User: Which surface does this 68-residue minibinder cover on its target, a Myb/SANT-like domain-containing protein from Hibiscus trionum?

Target: MLATKLLTAEIRVNPHIESRVKLLKRQYNALSEMLNIGSGFGWNEEEKCLIAPKDVFDDWVRSRPTAAGLKNKSFLFFDDLVQIFEKERAT

Starting binder: SSRAERDRRAVERARELLRIVRRIVERARGMSEDARRQDLSEVDSLADLLERKAAAGDAERVRRRFLD

Advisor: It covers two mostly helical stretches, where the target's nonpolar Ile17, Leu24, Phe77 and Ile84 lie among charged residues such as Glu18, Arg20, Asp80 and Glu88. All structures and binding changes here are computed from predicted interfaces, not measured.

User: With the starting binder as the baseline, what do R23V and F66H do?

Advisor: Binder Arg23, in helix 1, rests on target Phe77, while Phe66, in helix 3, grazes target Lys25 and Phe85. The pair is predicted to diminish binding sharply. No reliable bound arrangement emerges; lost cover over Phe77 may contribute, but the two effects cannot be separated.

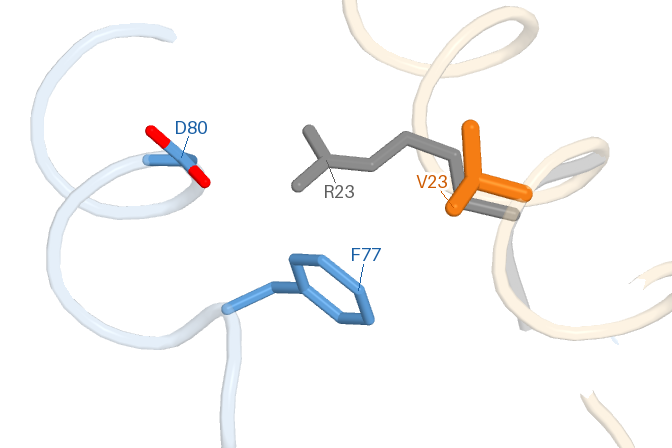
R23V overlaid on the baseline pose near target Phe77 and Asp80, with the old side chain gray, the new one orange and target residues blue. Here and below, any dashes link polar atoms that lie close in one sampled model; only those that persist from model to model count as bonds in the text.

User: What about I20F with D39N?

Advisor: Ile20, in binder helix 1, contacts target Phe77 and Asp80. Asp39, in helix 2, touches target Ile17, hydrogen-bonds to His16 and forms a salt bridge with Arg20. Predicted binding diminishes greatly, and the binder's placement becomes uncertain. The ring may crowd its site, or removing the charge may cost the salt bridge.

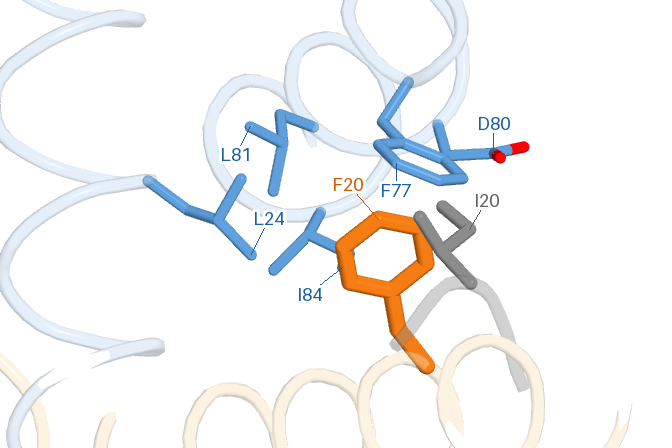
I20F among target Leu24, Phe77, Asp80, Leu81 and Ile84.

User: And R13W alone?

Advisor: Binder Arg13, in helix 1, lies against target Ile84 and Glu88. Tryptophan is predicted to diminish binding severely. There is no dependable structure to inspect, but a rigid, neutral ring plausibly suits this acidic edge less than a flexible, positive chain.

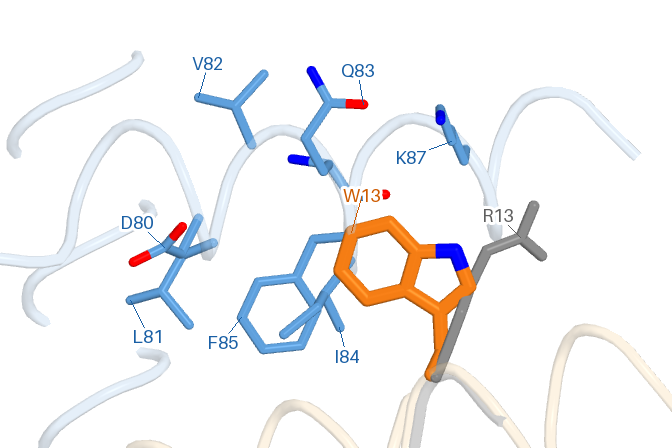
R13W overlaid on the baseline pose beside target Asp80, Gln83, Ile84 and Lys87.

User: How does L17M fare?

Advisor: Leu17, in binder helix 1, lightly brushes target Val21, Leu24, Leu81, Ile84 and Phe85. This mutation is predicted to diminish binding, and leaves the docking unresolved. Both side chains are nonpolar, so leucine's branched shape may be what matters.

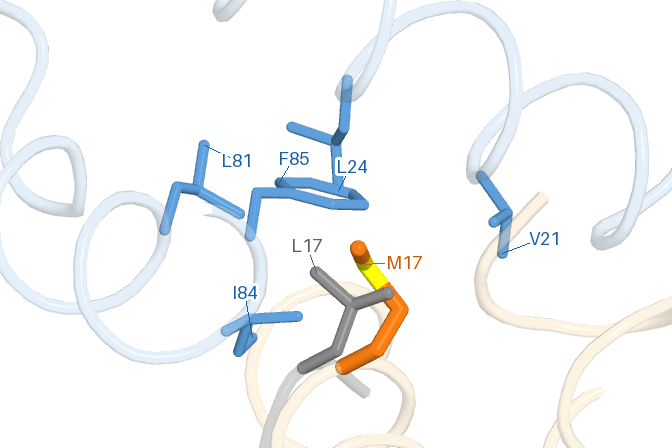
L17M amid target Val21, Leu24, Leu81, Ile84 and Phe85.

User: What happens with L46K?

Advisor: Binder Leu46, in helix 2, leans on target Ile17 and Glu18. Predicted binding is essentially unchanged, so the baseline stays. Lysine gives up Ile17 but forms a salt bridge with Glu18, while binder Val21 and Val25 reach target Ile17 and Arg20, respectively. The gains and loss may cancel.

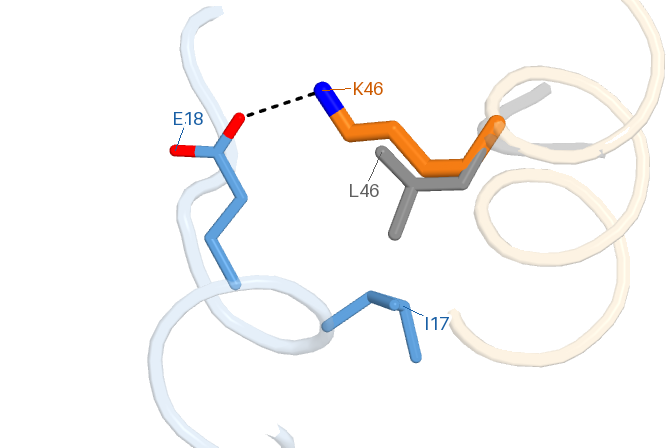
L46K beside target Ile17 and Glu18.

User: Suppose the step is I20K plus R65Q?

Advisor: Binder Ile20 sits against target Phe77 and Asp80, and Arg65, in helix 3, pairs with target Glu18. Together the mutations are predicted to diminish binding heavily, with no trustworthy complex. Placing a charge against a partly nonpolar surface could be costly, as could losing the salt bridge.

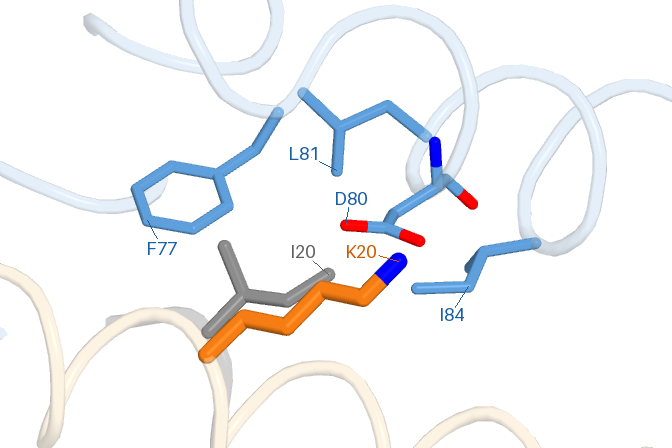
I20K overlaid on the baseline pose near target Phe77, Asp80, Leu81 and Ile84.

User: And R23Y with F66I?

Advisor: Binder Arg23 contacts target Phe77, and binder Phe66 skims target Lys25 and Phe85. This step is predicted to diminish binding. The tyrosine reaches target Leu76 as well as Phe77, but the isoleucine finds no lasting partner. The binder shifts, gaining contacts with target Leu7, Glu10 and Arg20 while helix 2 loses some with Ile17 and Glu18, apparently a poor trade.

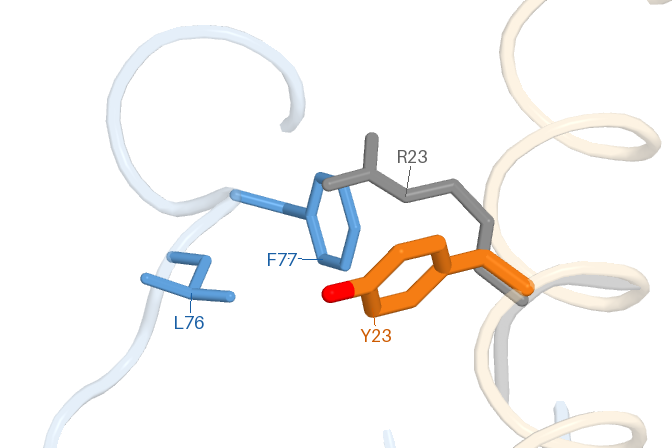
R23Y near target Leu76 and Phe77, with the old binder overlaid on the new pose.

User: What does V21M do?

Advisor: The binder's Val21, in helix 1, only just reaches the target's Ile17, Val21 and Leu24. Methionine is predicted to boost binding, and it joins the baseline. It settles against target Arg20 and Val21, while binder Arg23 gains a salt bridge to target Asp80. The longer, flexible chain probably fills space that valine leaves open in this design.

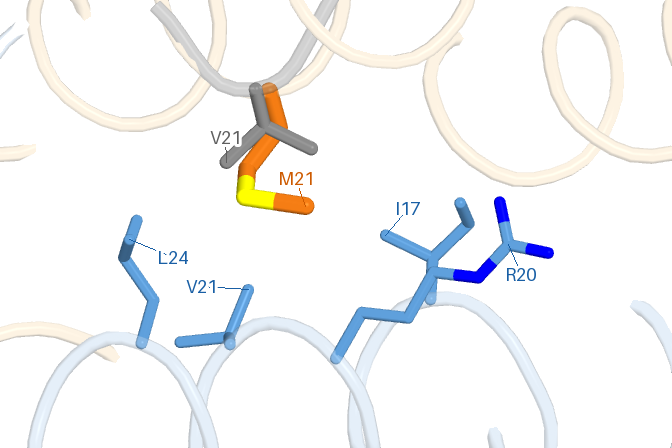
V21M among target Ile17, Arg20, Val21 and Leu24.

User: How about I20V and R65L?

Advisor: Binder Ile20 touches target Phe77 and Asp80, and binder Arg65 bridges to target Glu18. The combination is predicted to diminish binding greatly. Valine keeps only Phe77, and leucine scarcely reaches target Glu18 and Val21. Despite new contacts elsewhere, helix 2 loses some with target His16 and Ile17. The missing salt bridge is a plausible cause, though it is not isolated.

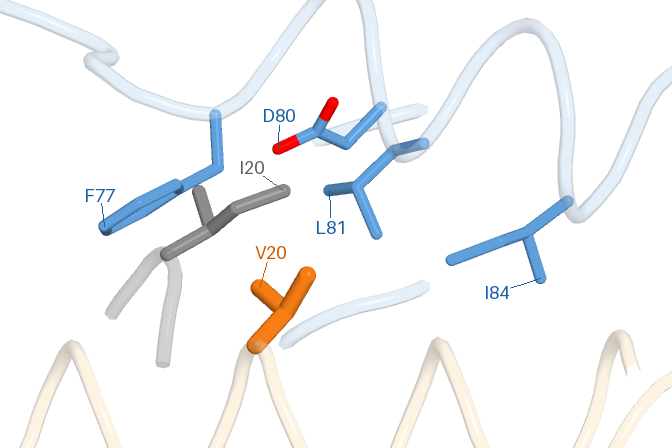
I20V beside target Phe77, Asp80, Leu81 and Ile84.

User: What follows from R27Y with R65V?

Advisor: Arg27, in binder helix 1, grazes target Leu76 and Phe77, while binder Arg65 offsets the charge of target Glu18. Predicted binding diminishes steeply. Tyrosine lies against Phe77 and the valine makes a backbone hydrogen bond to target Lys25, but the salt bridges to target Glu18 and Asp80 disappear, along with some helix 2 packing. The new contacts seem not to repay those losses.

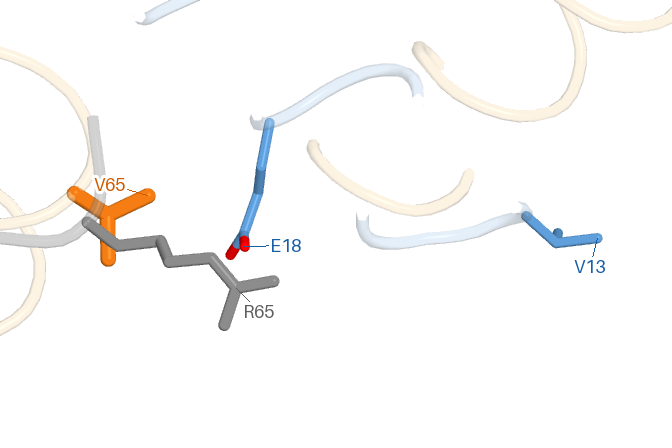
R65V near target Val13 and Glu18.

User: And Q38L?

Advisor: Gln38, in binder helix 2, has no consistent partner on the target. Leucine is predicted to diminish binding drastically. The binder finds no convincing placement, and the contacts do not explain why.

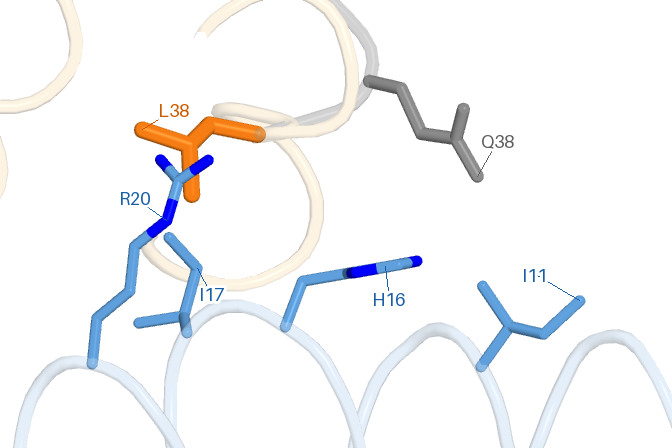
Q38L overlaid on the baseline pose near target Ile11, His16, Ile17 and Arg20.

User: What about R9H together with M21N?

Advisor: In binder helix 1, Arg9 touches target Thr91, and Met21 meets target Arg20 and Val21. These mutations are predicted to diminish binding strongly, leaving the complex poorly defined. A short, polar asparagine may suit the largely nonpolar patch badly, although the histidine could also contribute.

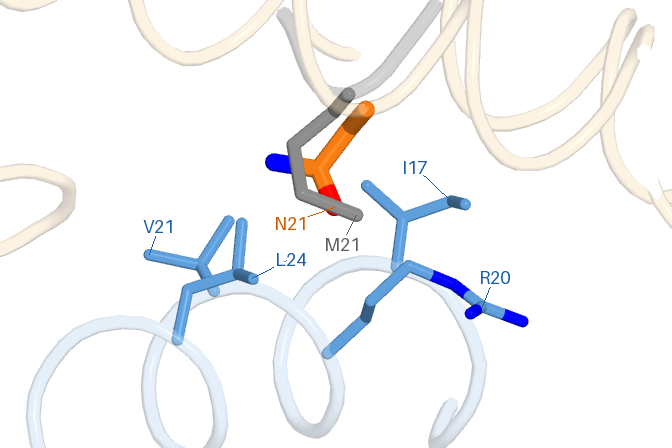
M21N among target Ile17, Arg20, Val21 and Leu24.

User: How do E16L and I20V fare?

Advisor: Glu16, in binder helix 1, rests on target Ile84, and Ile20, a turn along, on target Phe77 and Asp80. The pair is predicted to boost binding, so both enter the baseline alongside V21M. Leucine covers Asp80 and Ile84, valine retains Phe77 and Asp80, and binder Leu17 closes onto target Val21. Replacing a negative charge near Asp80 with a nonpolar partner for Ile84 could explain the gain, but neither mutation appears alone.

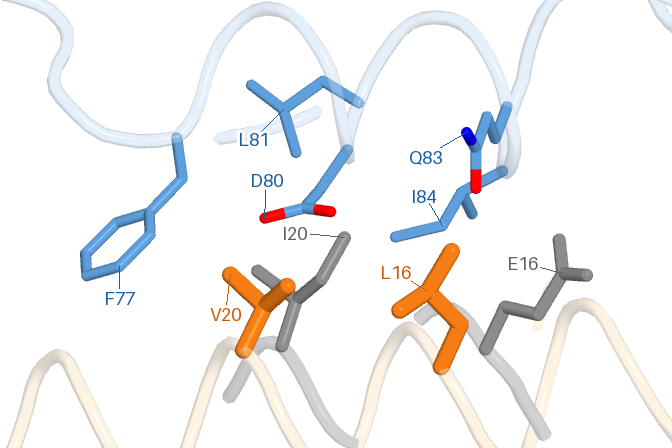
I20V and E16L beside target Phe77, Asp80, Leu81, Gln83 and Ile84.

User: From there, what do V20I and D39Y do?

Advisor: Binder Val20 contacts target Phe77 and Asp80, and binder Asp39 lies against target Ile17. This step is predicted to diminish binding markedly, with no credible docking. Earlier baselines accommodate isoleucine, so suspicion falls on the bulky tyrosine, though isoleucine might fit differently beside binder Leu16.

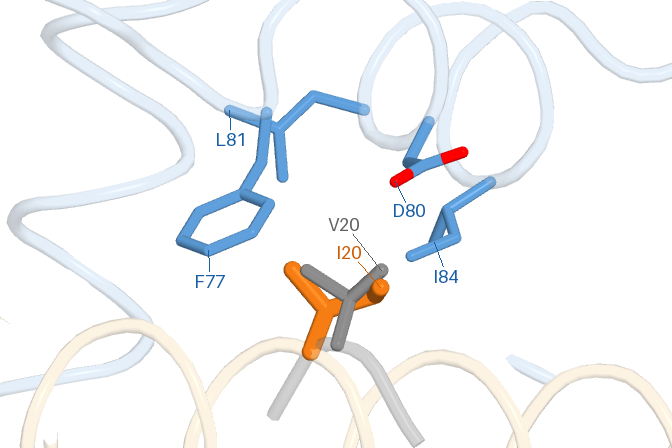
V20I near target Phe77, Asp80, Leu81 and Ile84.

User: And L17F with L46N?

Advisor: Binder Leu17 nestles against target Val21 and Ile84, and binder Leu46 against target Ile17 and Glu18. Modelled binding diminishes by a wide margin. Phenylalanine adds target Leu24, while asparagine keeps only Ile17. Helix 1 gains other contacts, but binder Met21 loses target Val21, and binder Asp39 and Glu42 no longer pack against target Ile17. The ring may wedge the surfaces apart, or the smaller, polar asparagine may loosen helix 2.

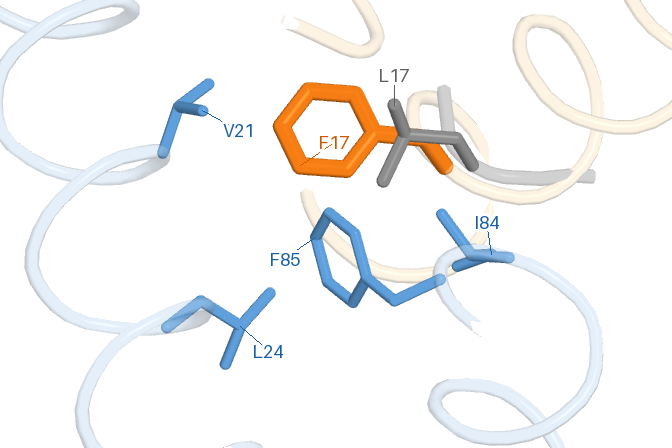
L17F amid target Val21, Leu24, Ile84 and Phe85.

User: What happens with M21V?

Advisor: Binder Met21 now spans target Ile17, Arg20, Val21 and Leu24. Predicted binding holds about level, and the baseline keeps methionine. Valine retains just Ile17, binder Val25 picks up target Arg20, and binder Leu67 loses its backbone hydrogen bond to target Lys25. Methionine's earlier advantage seems to depend on context, perhaps mattering less once the binder has Leu16 and Val20.

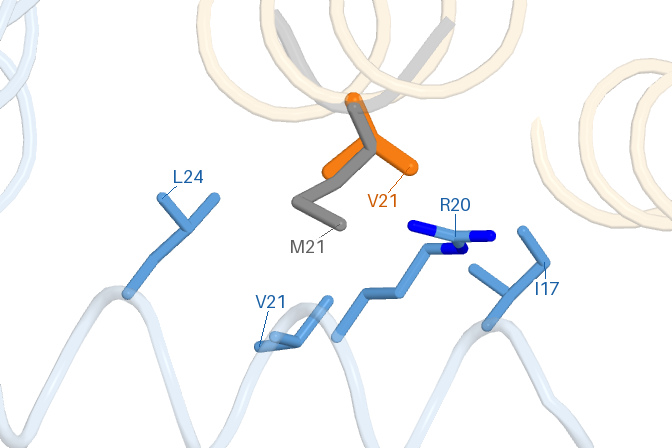
M21V among target Ile17, Arg20, Val21 and Leu24.

User: Which design comes out best overall?

Advisor: The one carrying E16L, I20V and V21M. Together they are predicted to boost binding greatly over the start, with a well-defined modelled interface.

Final binder: SSRAERDRRAVERARLLLRVMRRIVERARGMSEDARRQDLSEVDSLADLLERKAAAGDAERVRRRFLD

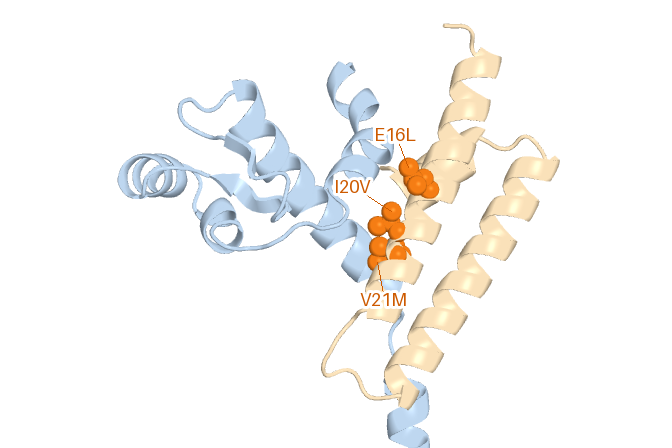
The final complex, with the target pale blue, the binder pale orange and the side chains from E16L, I20V and V21M as orange spheres.

User: So what does this target want from a binder?

Advisor: The predictions favor a nonaromatic, nonpolar face on binder helix 1: Leu16 over target Asp80 and Ile84, Leu17 against target Val21 and Ile84, and Val20 and Ile24 against target Phe77. At binder position 21, methionine reaches across the patch from target Ile17 to Leu24, though valine does about as well in the final setting. On helix 2, Asp39, Glu42, Val43 and Leu46 surround target Ile17, with Glu42 hydrogen-bonding to the target backbone and lysine tolerated at 46.

At the edges, they favor keeping binder Arg13 and Arg65 opposite target Glu88 and Glu18, and binder Arg23 on target Phe77. They disfavor R13W, L17M and Q38L individually. Aromatics at binder positions 17, 20 or 39, lysine at 20, asparagine at 21, 39 or 46, and replacement of Arg23 or Arg65 also look risky, but that evidence comes only from paired mutations.